Q: An asparagine in a target helix, met by both chains of an antibody Fv, marks this site. The target is a halobacterial output domain-containing protein from Haladaptatus, possibly just one domain of it.

Target sequence: MKDHSYPPDVNIEPVFKQHYSQPPSMAVVSAMADALHQPATKIESLSNWTDPVALDSLFENTPEAISGPTVTFEYIGCRVTVSPDSLQIEPLTGDDHD

Starting Fv: VH: QVQLQESGPGLVAPSQSLSITCTVSGFSLTDYNVNWVRQPPGKGLEWLGMILYYGDTRYNSALKSRLSISKDNSKSQVFLKMNSLHTDDTARYYCARSNGNEIAYWGQGTTLTVSS VL: DIVLTQSPASLSASVGETVTITCRASGNILGFFAWYQQKQGKSPQLLVYSGDDLADGVPSRFSGSGSGTQYSLKINSLQPEDFGSYYCQHYWSHPSTFGGGTKLEIK

In silico complex, binder last:
């Protein structure tokens, strides 16, 4: 789900945000596939960039879901931020991608 | 013409260390992941680990304390080291390049025998 | 670790038959999955990746299918060159693991 849109201006960077109810690892892969307009099985495995089992475990028992952990990592040239019930994907800018 | 070729000691005594070199050609190690896989005689494939194009490593959980994978990009070489060898480590050892995620190009393998 | 249970362990079939080999994962692997063929004395070769994509040069009589935790390799109209061993592999999480293998023999 997109954030509330601001007045249109020329430099709104593409940011992909969504809520999720799947395990975070699966949600990240599905969201990245959607952002890249590719089938999920055709994109690089998340395991090459982070540990999908560890990621899922981190969010498994978060009784304070609203104030739970936030994790940030790089995946396929993007910065991915995972919160207890939402995630965000944004492209790395300029030299950060190198 | 992607090629990978393993070179190792052939025969090693128990408790010693293994060092196998994988020499690659037809691609740059800065662009592709390389896997190590072994196969004991008459048995199946066992993934040992990989070195990612950017240099990080991933290891088989059961063998992690004994394994080390490294590379020299300028020499087009990937190295597998394994400590504290047992006779159960007798196998054919392969290096193999991923094509994205899947392992698409395999070396011919080199046989290691661990025996007194 | 995700465990792949491959079945059958061995299979005998005649040229021209259709066979199916299965692989069940202990957790969802989202199609991050491949099949390999290994002929006697040779290195493994990739057959199928991403669950159902054929590798270059693989005949169309091979097909992969499945999703989630259940995956299959189907070989239609077996040819003499199809006999050998077959292995499934997942690459969803580390460690990556292989199935125990299926030896396909000529009847």

What holds them together?

A: Every structure and binding effect here is a computer prediction, not a measurement. With each chain numbered sequentially, that asparagine is target N48, contacted by CDR-H2 and light-chain H94. Heavy-chain N101 grips the target's I43 to S45 loop, while light-chain F32 and W92 cover a patch around target V29.

Q: What does the candidate with light-chain S50F/Y91F do?

A: It is predicted to diminish binding sharply. In the parent sequence, the best design so far, S50 in CDR-L2 sits against target T41 and hydrogen-bonds to its backbone, while the backbone of Y91 in CDR-L3 bonds to target S45. Phenylalanine may be too bulky at position 50, but the candidate has no reliable pose, and neither mutation is isolated.

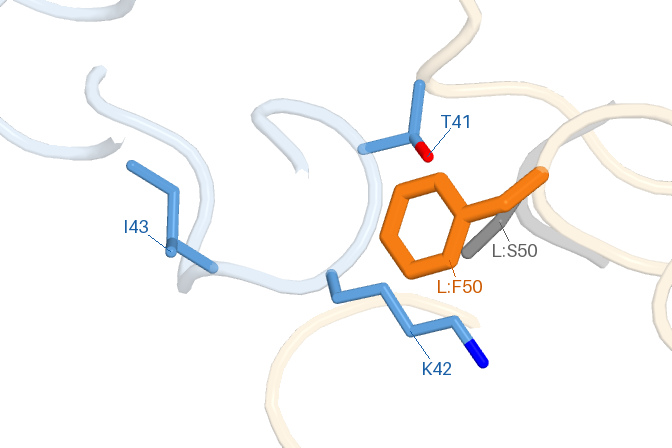
Light-chain S50F is overlaid on the parent pose near target T41, K42 and I43, with the old side chain gray, the new one orange and target residues blue. These views use one predicted model apiece and draw its polar contacts as dashes; the description keeps to bonds found in a majority of the models.

Q: And light-chain D53Q/W92R?

A: Predicted binding again falls steeply. D53 in CDR-L2 forms a salt bridge with target K42, and W92 in CDR-L3 rests on target S25, V29 and P52. The candidate cannot be placed with confidence; losing the charge pair, the broad aromatic surface or both could be responsible.

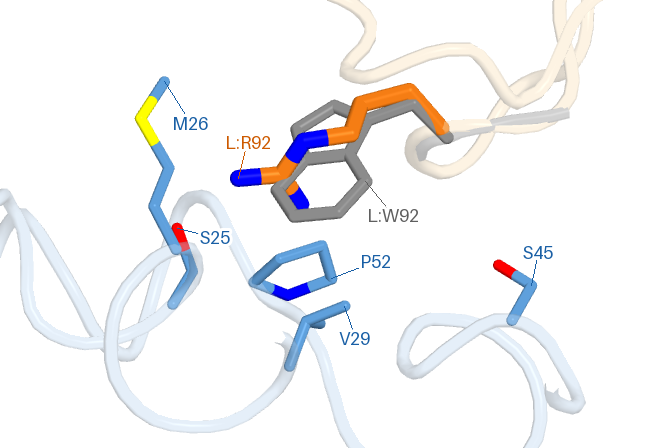
Light-chain W92R is overlaid on the parent pose beside target S25, V29 and P52.

Q: What about heavy-chain N101D, in CDR-H3?

A: This mutation is predicted to diminish binding. Asparagine hydrogen-bonds to the backbone of target I43 and S45. Aspartate keeps the S45 bond and adds one to target N48, but loses the I43 bond and the contact with target E44. Light-chain F32 also leaves target A40 and T41. The loop probably prefers an amide, which can donate hydrogen bonds and puts no negative charge beside E44.

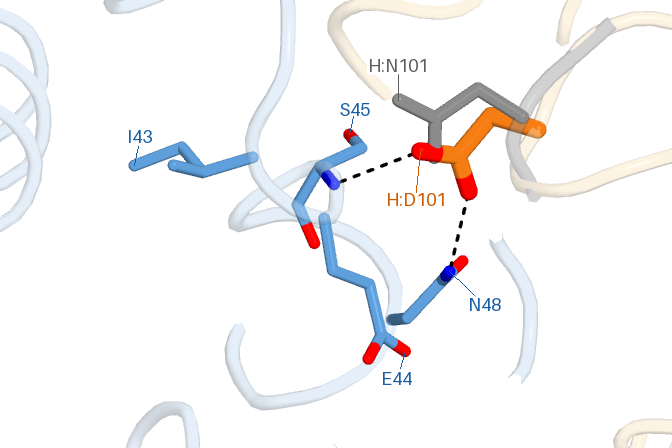
Heavy-chain N101D appears near target I43, E44, S45 and N48, with the parent antibody overlaid on the new pose.

Q: How does light-chain L30M fare?

A: It is predicted to boost binding and becomes the parent sequence. Both side chains lie against target M26 from CDR-L1, and elsewhere heavy-chain Y54 gains contact with target W49. Flexible methionine may fit this nonpolar spot more closely, though its partner is unchanged.

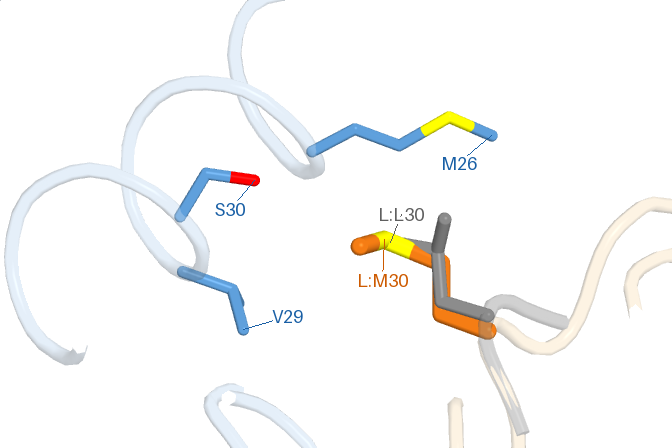
Light-chain L30M is shown with target M26, V29 and S30.

Q: What happens with heavy-chain Y53I plus light-chain S93A?

A: The pair boosts predicted binding, and both are carried forward. Heavy-chain position 53, in CDR-H2, switches from target K2 to Y6, while light-chain position 93 still only grazes target S47, P52 and V53. Heavy-chain Y54 loses its bond to the target N48 backbone and its contact with target W49. Isoleucine against an aromatic ring may compensate, but the credit cannot be divided.

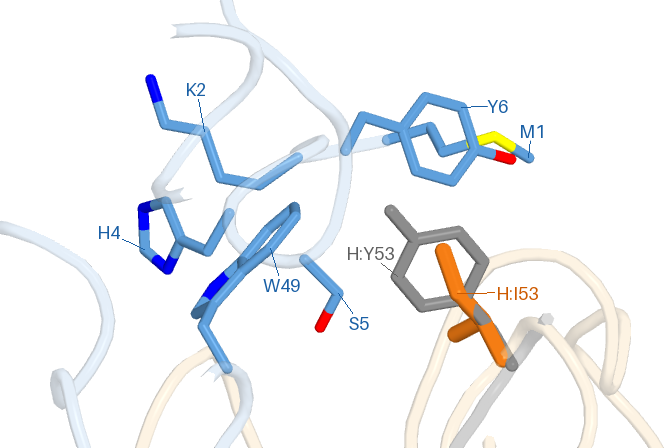
Heavy-chain Y53I is shown among target K2, H4, Y6 and W49.

Q: And heavy-chain N99D with light-chain G31F?

A: Together they are expected to diminish binding. Heavy-chain N99 in CDR-H3 brushes target H4, whereas aspartate finds no lasting partner. Light-chain F31 reaches target T41 and light-chain M30 gains target V29, but their neighbor F32 loses target A40 and T41. The added ring may compete with the existing one, although the new charge could also matter.

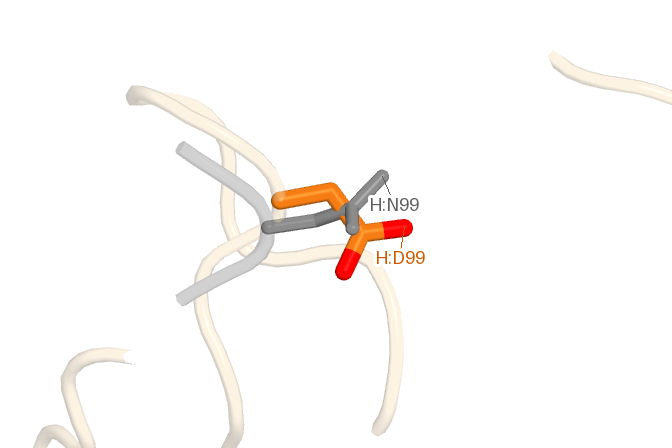
Heavy-chain N99D is shown with no target residue near enough to draw.

Q: What comes of light-chain Y91L/A93M?

A: A large drop in binding is predicted. In CDR-L3, methionine settles onto target P52 and V53, but position 91 loses its backbone bond to target S45. Light-chain F32 also loses contact with S45, light-chain W92 its backbone bond to target S47, and heavy-chain I53 its contact with target Y6. The extra packing seems to come at the cost of the loop's seating.

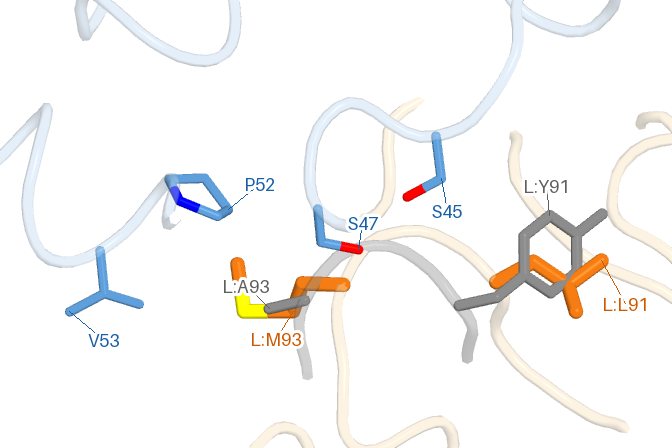
Light-chain Y91L/A93M is shown with target S45, S47, P52 and V53.

Q: How about heavy-chain Y32K with light-chain H94K?

A: This candidate is predicted to boost binding and takes over as the parent sequence. Heavy-chain position 32, in CDR-H1, gives up a bond to the target K2 backbone and has no stable contact left. Light-chain K94 hydrogen-bonds to target S47 and N48, where histidine bonds to N48 and the S47 backbone. Heavy-chain Y54 gains target H4. Lysine's long, flexible donor may suit these polar partners, but either mutation could supply the gain.

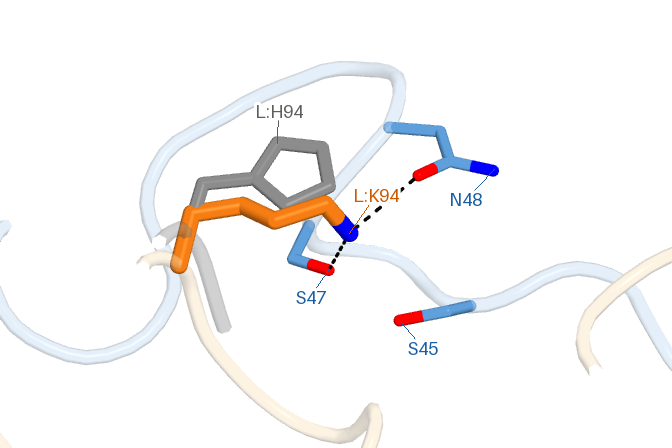
Light-chain H94K is shown beside target S45, S47 and N48.

Q: What does light-chain F32Y do?

A: Predicted binding stays about level, so the parent sequence stands. Tyrosine keeps the ring's contacts with target V29, A40, T41 and S45 and adds bonds to the backbone of target A40 and I43, while heavy-chain Y54 loses target H4. The new bonds may only repay the cost of taking a hydroxyl out of water.

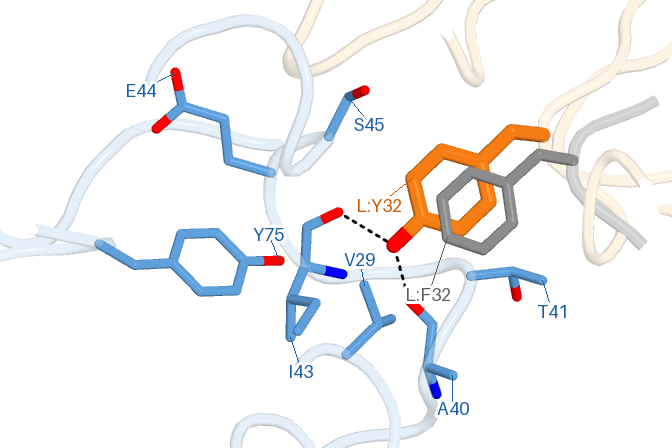
Light-chain F32Y is shown with target V29, A40, T41, I43 and S45.

Q: And heavy-chain L52Q?

A: It leaves modelled binding essentially unchanged and is not kept. Like leucine, glutamine leans on target N48 from CDR-H2, and it adds a bond to that residue's backbone. Other contacts shift both ways, perhaps cancelling: for example, heavy-chain G100 gains a backbone bond to N48, while heavy-chain N101 loses its packing against target S45.

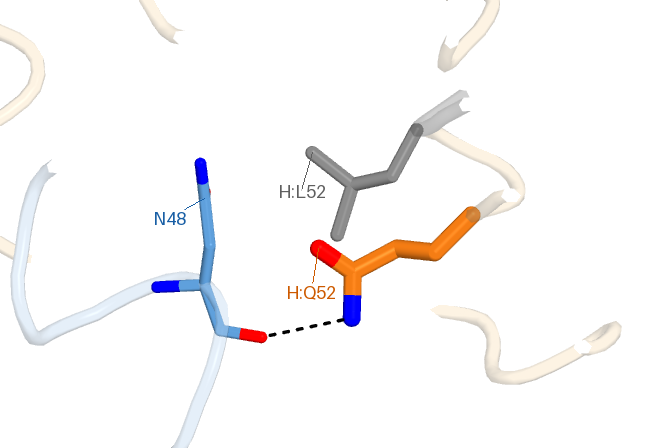
Heavy-chain L52Q is shown next to target N48.

Q: What about heavy-chain N101H with light-chain K94A?

A: These are predicted to diminish binding greatly. Histidine retains target I43 and E44 but lets go of S45, and alanine cannot make lysine's bonds to target S47 and N48. Bonds from heavy-chain R58 to N48 and light-chain W92 to S45 also disappear, although heavy-chain G100 gains one to N48. A thinner polar network is the likely cause, with each mutation's share unknown.

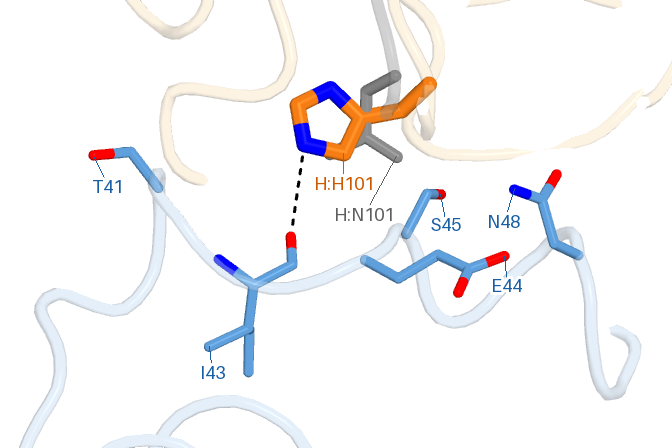
Heavy-chain N101H is shown with target I43, E44, S45 and N48.

Q: How does light-chain F32N/W92N turn out?

A: Computed binding is much diminished. In the parent sequence, F32 covers target V29, A40, T41 and S45, while W92 covers target S25, M26, V29 and P52 and bonds through its backbone to target S45 and S47. No dependable pose emerges for the candidate. Small polar amides presumably cannot replace both rings.

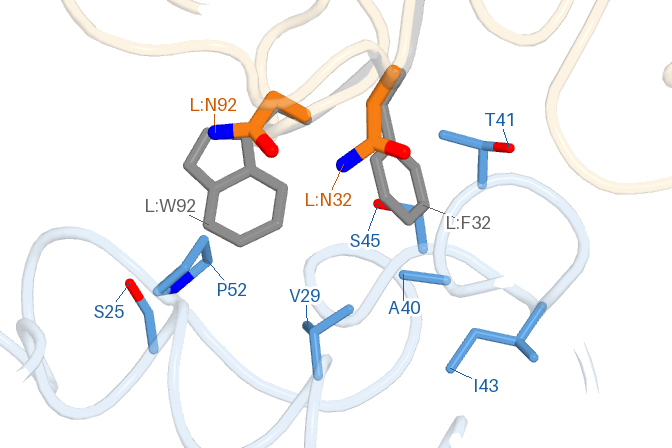
Light-chain F32N/W92N is overlaid on the parent pose near target S25, V29, A40, T41 and P52.

Q: And heavy-chain Y54R/I103L?

A: No real change in binding is predicted, and neither mutation is kept. Y54 lies along target K2, D3 and H4, whereas arginine rests on target W49, possibly an even trade. Position 103 in CDR-H3 makes no persistent target contact either way.

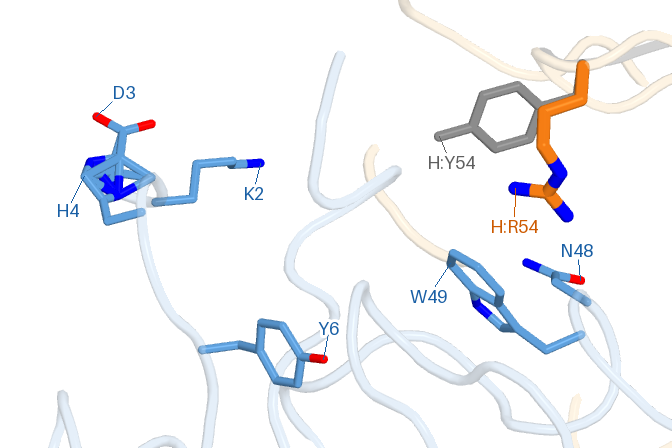
Heavy-chain Y54R is shown among target K2, D3, H4 and W49.

Q: What does heavy-chain D56S do?

A: Expected binding is about the same, so the parent sequence remains. Neither side chain at this CDR-H2 position steadily engages the target, which may explain the tolerance, though heavy-chain Y54 loses target H4.

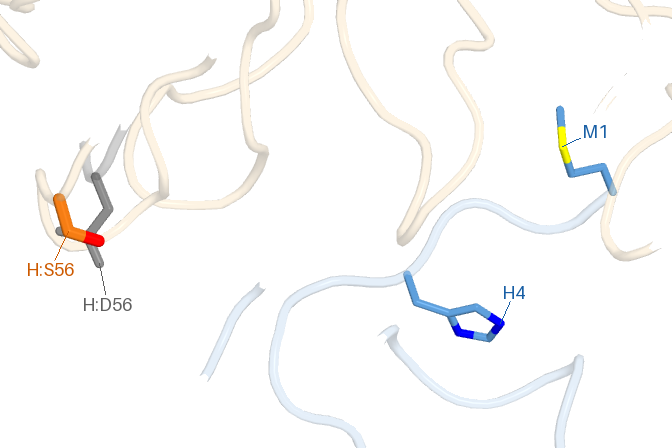
Heavy-chain D56S is shown with target M1 and H4.

Q: How about heavy-chain L52F?

A: It too is predicted to leave binding much as it is, and is not adopted. Phenylalanine touches target N48 as leucine does. Light-chain M30 and F32 gain target V29 and I43, respectively, and heavy-chain G100 bonds to N48, but the losses include heavy-chain R58's bond to the N48 backbone. Taken with glutamine, this suggests that quite different side chains can serve here.

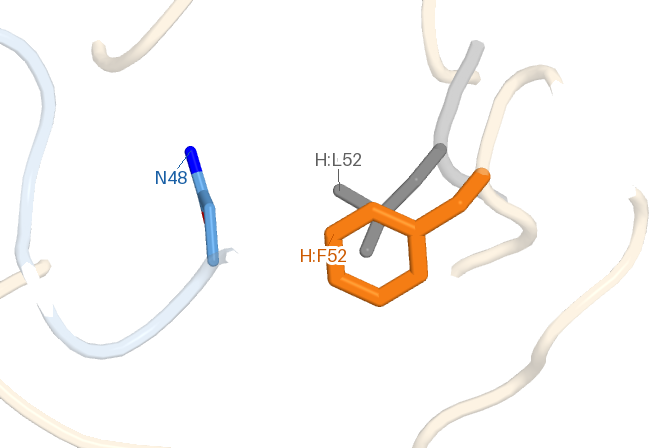
Heavy-chain L52F is shown against target N48.

Q: Which candidate is best overall?

A: The one carrying heavy-chain Y32K/Y53I and light-chain L30M/S93A/H94K. Together these mutations are predicted to boost binding greatly over the start, with a confidently modelled interface.

Final Fv: VH: QVQLQESGPGLVAPSQSLSITCTVSGFSLTDKNVNWVRQPPGKGLEWLGMILIYGDTRYNSALKSRLSISKDNSKSQVFLKMNSLHTDDTARYYCARSNGNEIAYWGQGTTLTVSS VL: DIVLTQSPASLSASVGETVTITCRASGNIMGFFAWYQQKQGKSPQLLVYSGDDLADGVPSRFSGSGSGTQYSLKINSLQPEDFGSYYCQHYWAKPSTFGGGTKLEIK

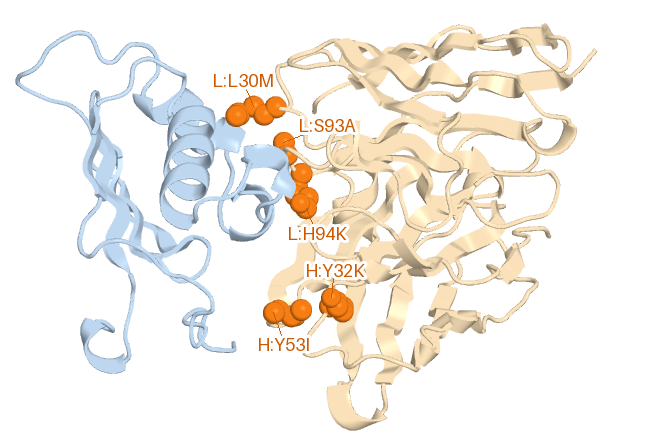
The whole final complex has the target in pale blue and the antibody in pale orange, with side chains that differ from the start as orange spheres.

Q: So what does this target want from a binder?

A: The predictions favor aromatic cover around target V29, from phenylalanine or tyrosine at light-chain 32 and tryptophan at light-chain 92, with methionine preferred to leucine at light-chain 30 against target M26. They also favor hydrogen-bond donors along target I43 to N48: a neutral asparagine at heavy-chain 101, supported by heavy-chain R58 and light-chain K94. Light-chain S50, D53 and Y91, facing target T41, K42 and S45, look worth keeping, though that evidence, like that for light-chain W92 and K94, comes from paired mutations. Heavy-chain 52, 54, 56 and 103 tolerate the replacements tried.

The predictions argue against an acid beside target E44, polar replacements for the light-chain rings, and added bulk that unsettles neighboring contacts. An extra hydrogen bond or packing contact does not by itself ensure stronger predicted binding.